# Designing a minibinder against an HTH tetR-type domain-containing protein

Our target is an HTH tetR-type domain-containing protein from Chryseobacterium.

Target sequence: MARNVEFSEERAIDKAMEVFWTNGYTATSMRDLTDAMRINSSSLYNTIGDKHTLFIRCLEKYTEQRQQRFLELTQGQASALEQLKDLIKVVTLSIDQTPAACMAIKASFEMAERDPQIHSILKTDAEFSYNQVRGLLERAIAEGQLHNDLDMEATAHYIVNSFTGWYEMYILNKDKKQIQKMGDFLIKTLL

Starting binder: SLSDLSASELDDLADAAMEAFIASRRKRRAAGDDDDDPSPEERFLLGMIDKFWDQAFDAEEEEEQ

Folding the sequences together gives this model.
Amino acid sequence: MARNVEFSEERAIDKAMEVFWTNGYTATSMRDLTDAMRINSSSLYNTIGDKHTLFIRCLEKYTEQRQQRFLELTQGQASALEQLKDLIKVVTLSIDQTPAACMAIKASFEMAERDPQIHSILKTDAEFSYNQVRGLLERAIAEGQLHNDLDMEATAHYIVNSFTGWYEMYILNKDKKQIQKMGDFLIKTLL
Amino acid sequence: SLSDLSASELDDLADAAMEAFIASRRKRRAAGDDDDDPSPEERFLLGMIDKFWDQAFDAEEEEEQ
Repeated sequence: MARNVEFSEERAIDKAMEVFWTNGYTATSMRDLTDAMRINSSSLYNTIGDKHTLFIRCLEKYTEQRQQRFLELTQGQASALEQLKDLIKVVTLSIDQTPAACMAIKASFEMAERDPQIHSILKTDAEFSYNQVRGLLERAIAEGQLHNDLDMEATAHYIVNSFTGWYEMYILNKDKKQIQKMGDFLIKTLL
Repeated sequence: SLSDLSASELDDLADAAMEAFIASRRKRRAAGDDDDDPSPEERFLLGMIDKFWDQAFDAEEEEEQ
């Protein structure tokens, strides 16, 4: 009666993801996970396995959802420049979200240097982001909205890497308008 | 008594019990026992894990006061 009548693995993974996103991998206990997922030790072992396996599933789900949302943003008839502006605005407008920042960025700092499997997932996710931004820059040039002397590789990396700094600055300053101004400045520098 | 342990100590006991459970599963699989059902000893370990977690929550509530 205090717990759900029906267990859903998908819902349980979403709860675990929120815990990992909030607390990070190292600081999350198995007890934290089972409490959030509303399962006992038998259900955890039979369904999920260990903490590392569960984290991998959560991280993969997070990155897949983020990638899908990016693809949806760039569908439709808006110009490539408008789609690029919208991408930047998704980050700046949601900068005060809870849990804070991006789970993939947080996992990169905590784990990627020492965990080859986490490193591989996050590298693939970073490459996806770079390729999508680069594709928008190439289209914007072809559409006549950006100059063709733009260093597309450096610019795409700069845009993607800027988000990490914006998440950090928001955590430190709690000033959403400051972050929005940084996004506006980035767009201005492209023009 | 378990009521004297901190939440951190109870979490350590739960972790140790989980390691013992996983080791038992591995040993059984290596010996050709592919039965997915836990043994009586494995069921006991799972029960202790749940008990340690329940008591760790109680200990946390006392520490927060």

Every structure and binding effect here is computed, so experiments might tell a different story.

## Variant 1: D11R and A56L

We begin with D11R in the binder's first helix and A56L in its second, and the pair is expected to hurt. Neither this variant nor the starting design can be placed reliably on the target, so contacts cannot tell us why. The starting design remains the running best.

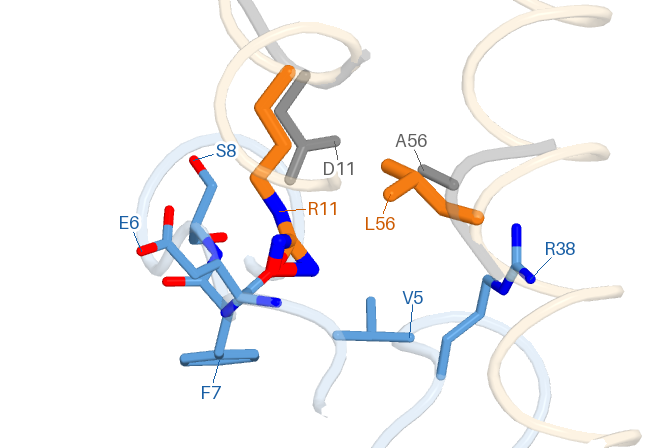
D11R and A56L near target V5, E6, F7, S8 and R38, with the old binder laid onto the new pose, old side chains gray, new ones orange and target residues blue. The close-ups each come from a single predicted structure, whose polar contacts are dashed; the text counts only contacts that most of the models share.

## Variant 2: F57N

Next comes F57N, in helix 2, which is predicted to be advantageous. We now have a credible pose, with N57 hydrogen bonding to target R31 and D35. A polar amide plausibly suits those charged neighbors better than a phenyl ring does. This becomes the running best.

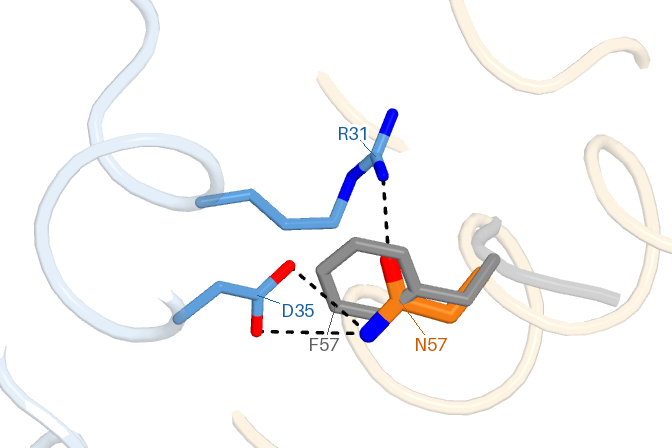
F57N beside target R31 and D35.

## Variant 3: F21A and I22V

Trimming two helix 1 side chains with F21A and I22V is expected to help. A21 rests against target Y45, as the phenylalanine did, while V22 meets target G49 and D50, where the isoleucine had no consistent partner.

The pose also shifts. Binder D11 reaches target S29 and R31, and binder D15 hydrogen bonds to the backbone of target M30. In helix 2, L46 leaves target S42, binder D50 loses its bond to the backbone of target S41, and N57 releases target D35. We keep both substitutions, without being able to divide the credit.

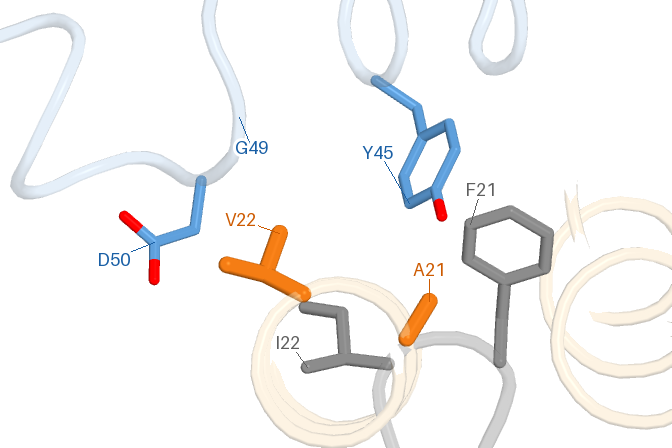
F21A and I22V with target Y45, G49 and D50.

## Variant 4: R28N and D50W

R28N in helix 1, together with D50W in helix 2, is predicted to be severely damaging. Beforehand, R28 only grazes target Y45 and binder D50 hydrogen bonds to target S41; afterward, no reliable pose remains. Replacing that small polar partner with a bulky ring is a plausible cause, though neither change is tested alone.

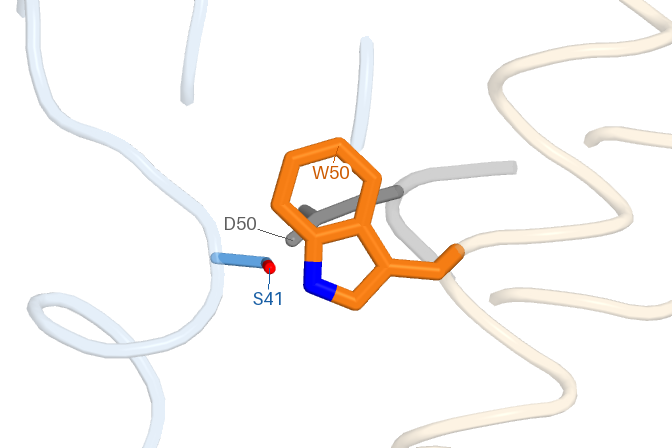
Binder substitution D50W beside target S41.

## Variant 5: W53M

What about W53M, in helix 2? It is expected to help, and we carry it forward. The tryptophan lies across target M30, R31, T34 and S41, whereas methionine keeps to R31 and T34. Meanwhile, binder D15 trades contact with target M30 for a salt bridge to target K51, binder I49 moves from target S41 to M30, and binder D11 loses its packing against target R31. A slimmer, flexible side chain may let its neighbors settle more comfortably.

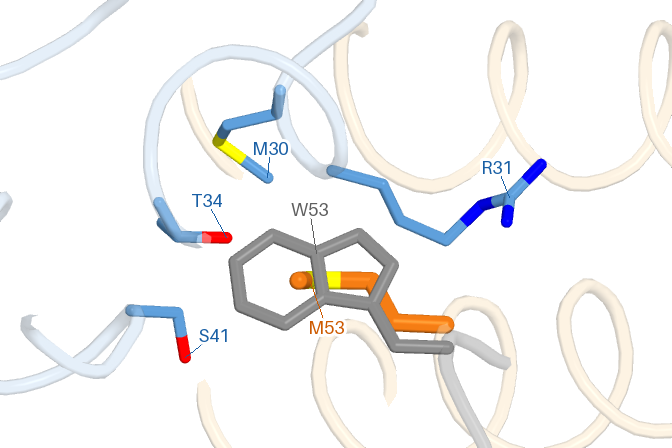
W53M among target M30, R31, T34 and S41.

## Variant 6: R25S

Back in helix 1, R25S is predicted to be damaging. Arginine lies against target Y45 and hydrogen bonds to its backbone, while serine hardly reaches it. The position seems to need a long hydrogen bond donor, so R25 stays.

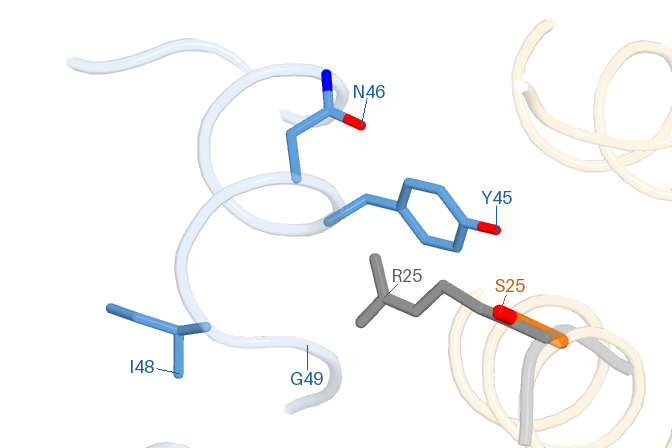
R25S near target Y45, N46, I48 and G49.

## Variant 7: D11E and E42W

Now we change both helices, with D11E and E42W, and this is expected to hurt badly. In the running best, D11 touches target S29 and forms a salt bridge with target R31, while E42 hydrogen bonds to target Y45. The variant has no dependable pose. Disturbing either site could be responsible, and we keep neither change.

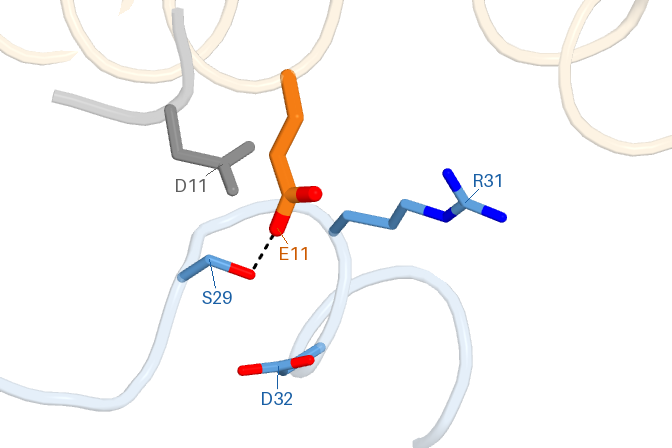
D11E with target S29, R31 and D32.

## Variant 8: A21L

On its own, A21L in helix 1 is predicted to be strongly damaging. Leucine still contacts target Y45, but look at the neighbors: binder R25 and E42 both lose their hydrogen bonds to that residue, and binder I49 leaves target M30. New contacts with target M30, R31 and S42 do not compensate. The extra bulk probably disturbs the fit around the tyrosine, and we stay with alanine.

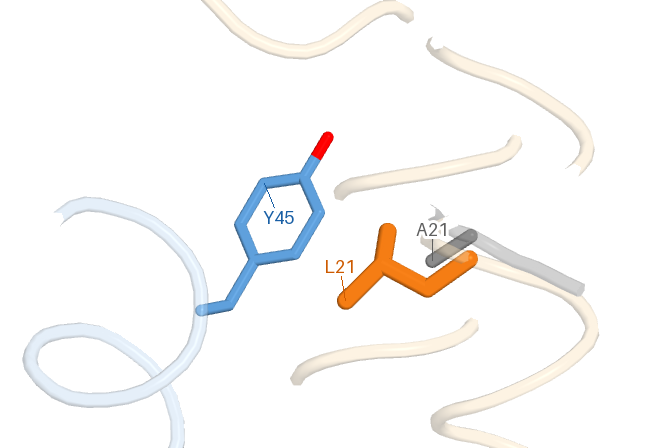
A21L beside target Y45.

## Variant 9: I49V and Q55E

Two helix 2 substitutions, I49V and Q55E, are together predicted to be advantageous. Isoleucine sits against target M30, whereas valine only brushes target M30 and S41. Position 55 has no steady partner before or after, and binder M53 loses contact with target T34. These contacts do not explain the gain, but both substitutions join the running best.

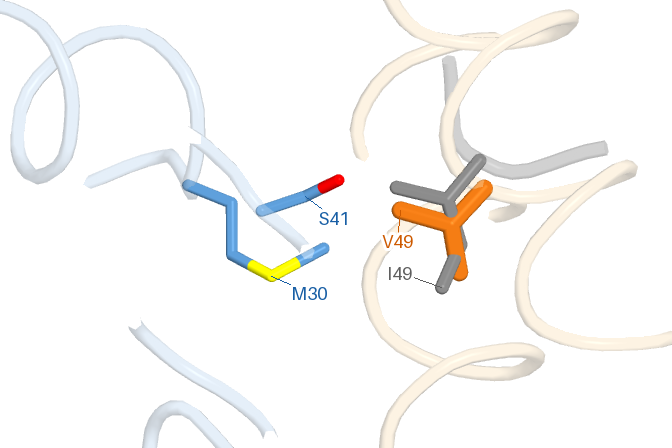
I49V near target M30 and S41.

## Variant 10: D11E and E42D

D11E and E42D preserve both charges, and they are expected to hurt considerably. E11 still touches target S29 but lacks the salt bridge to target R31, which also loses binder A56 and N57. D42 retains the hydrogen bond to target Y45 and, along with binder P38, adds contact there. The losses suggest that acid length matters near R31, although we cannot blame D11E alone. Both are set aside.

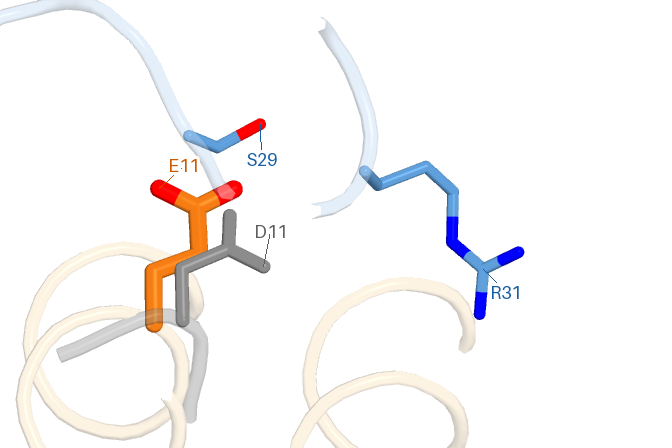
D11E beside target S29 and R31.

## Variant 11: N57K

N57K, in helix 2, is predicted to be tolerated, with little change either way. The hydrogen bond to target R31 gives way to a glancing contact, so it appears dispensable. Perhaps the earlier gain here owed more to replacing phenylalanine with something polar. The running best keeps N57.

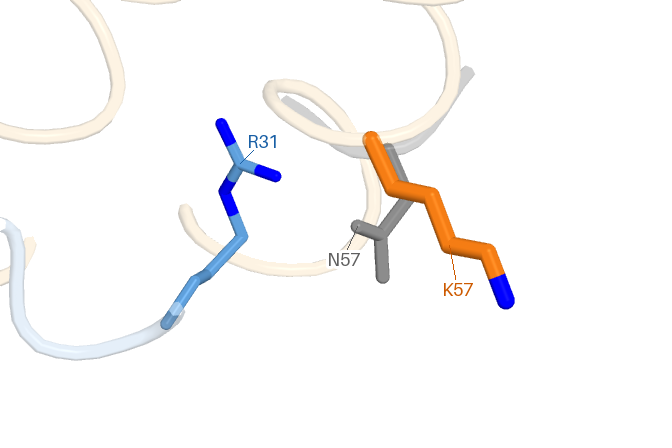
N57K next to target R31.

## Variant 12: M18K and R26T

The helix 1 pair M18K and R26T is expected to hurt greatly. M18 nestles among target M30, S41, Y45 and D50, while R26 merely skims target T53. With both replaced, the binder's placement becomes uncertain. Putting a charge into methionine's partly nonpolar surroundings is the likelier problem, though that is an inference. We discard the pair.

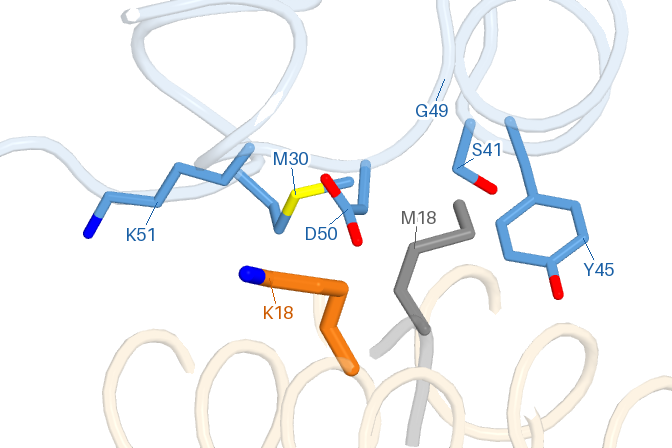
M18K among target M30, S41, Y45, G49, D50 and K51.

## Variant 13: D15F and E19K

Replacing two helix 1 acids, through D15F and E19K, is predicted to be highly damaging. F15 spreads over target S29, M30, L33 and K51 but forfeits the salt bridge to K51. K19 removes a like-charge pairing with target D50, yet scarcely contacts it. Target R31 swaps its salt bridge from binder D11 to binder D54, and binder V22 leaves target D50. The added nonpolar contact may be poor payment for the original charge pairs, and the running best stands.

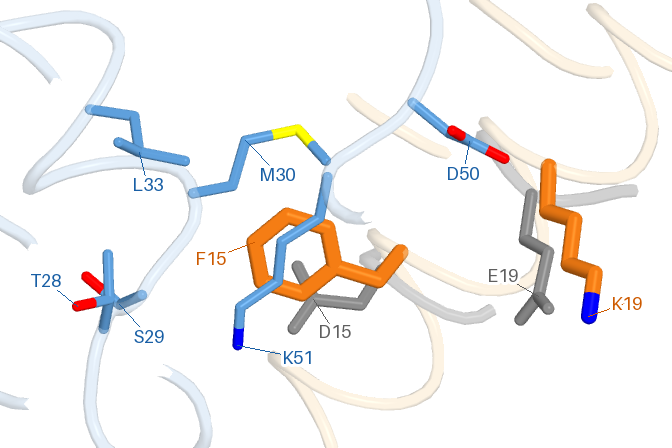
D15F and E19K with target S29, M30, L33, D50 and K51.

## Variant 14: A14P and D15E

Staying in helix 1, we find that A14P with D15E is expected to hurt a great deal. Proline presses on target M30, which alanine only grazed, and E15 keeps the salt bridge to target K51 while adding contact with K51 and M30. However, target R31 loses its bridge to binder D11 and its contact with binder A56. Proline lacks a backbone hydrogen bond donor and may distort the helix. This pair is dropped.

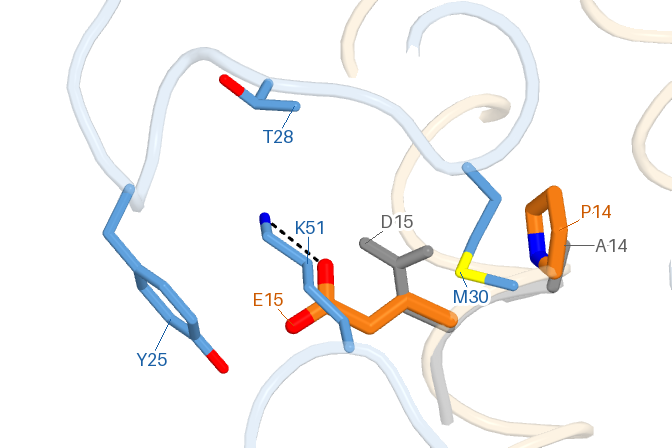
A14P and D15E near target Y25, T28, M30 and K51.

## Variant 15: E19D and L46S

E19D in helix 1 and L46S in helix 2 are jointly predicted to be very damaging. Before the change, E19 sits near the like charge of target D50, and L46 leans on target Y45. Afterward, we have no trustworthy pose. Aspartate retains the charge and serine removes nonpolar surface, so lost cover for the tyrosine is a reasonable guess. Neither goes forward.

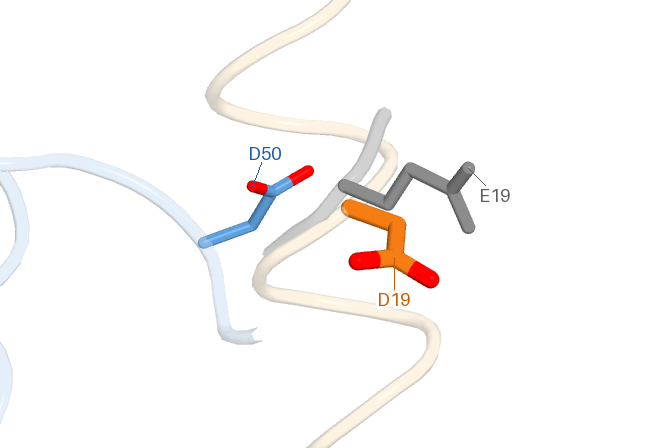
E19D beside target D50.

## Variant 16: V22I

V22I restores the starting residue in helix 1 and is expected to hurt substantially. Both side chains contact target Y45, G49 and D50. The difference lies farther away: binder D15 loses its salt bridge to target K51, despite new contacts with target M30, S41 and Y45. One extra carbon seems enough to alter how the helix sits. We keep valine.

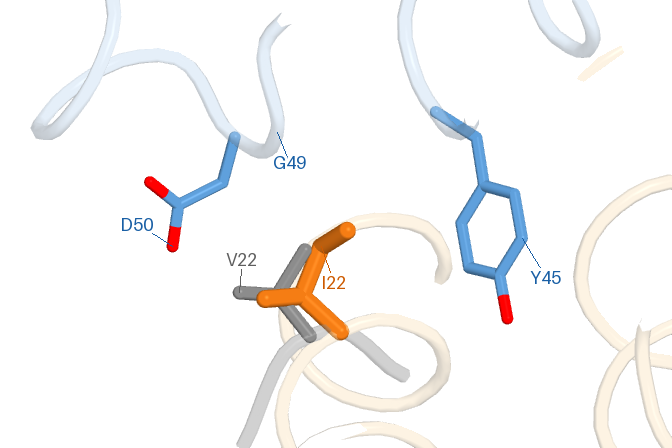
V22I with target Y45, G49 and D50.

## Variant 17: D15E and E19S

Pairing D15E with E19S, both in helix 1, is predicted to be advantageous. E15 preserves the salt bridge to target K51 and also lies against that lysine. S19 replaces a likely repulsion from target D50 with a hydrogen bond. Either could contribute, and we keep both. Notice that this also points toward proline as the trouble in variant 14.

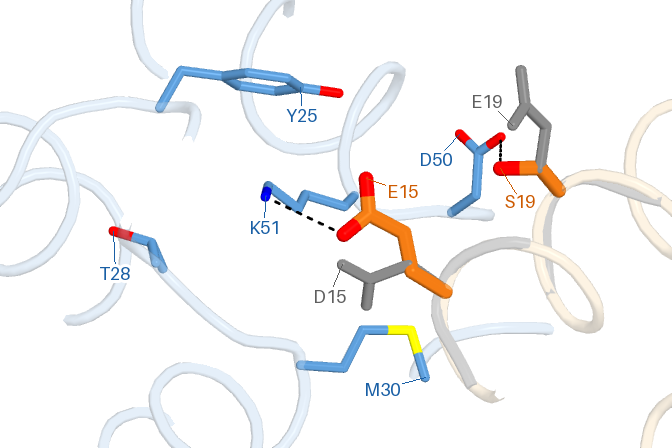
D15E and E19S with target Y25, T28, M30, D50 and K51.

## What this target wants

Variant 17 is our best design overall and is predicted to be far better than the start. It carries D15E, E19S, F21A, I22V, I49V, W53M, Q55E and F57N.

Final binder: SLSDLSASELDDLAEAAMSAAVASRRKRRAAGDDDDDPSPEERFLLGMVDKFMDEANDAEEEEEQ

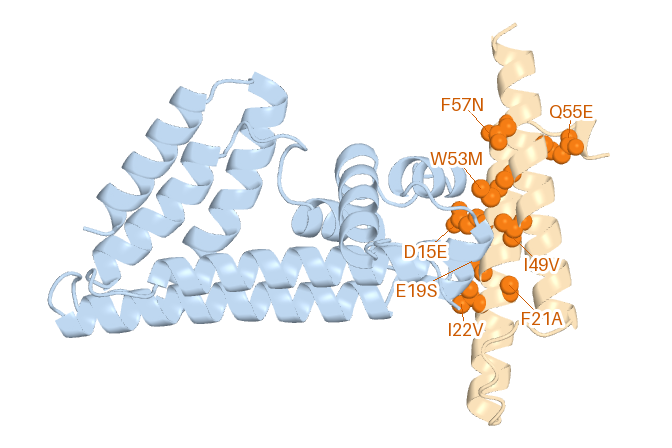
The final complex, with the target pale blue, the binder pale orange and side chains that differ from the start as orange spheres.

First, the predictions favor a close fit around target Y45. The binder supplies nonpolar M18 and L46, compact A21 and V22, and hydrogen bonds from a long R25 and an acidic E42.

Second, they favor complementary polar partners. Binder acids D11 and E60 pair with target R31, and binder E15 with target K51. A small, neutral S19 bonds to target D50, while the binder's own D50 bonds to target S41 and its R26 to target T53. Near target R31, methionine is preferred to tryptophan at binder position 53, and a polar residue to phenylalanine at 57.

Finally, the predictions argue against enlarging binder positions 21 or 22, or shortening 25. With less certainty, since these changes come in pairs, they also discourage proline at 14, a charge at 18, serine at 46, aromatic rings at 15, 42 or 50, and altered acid lengths at 11 and 42.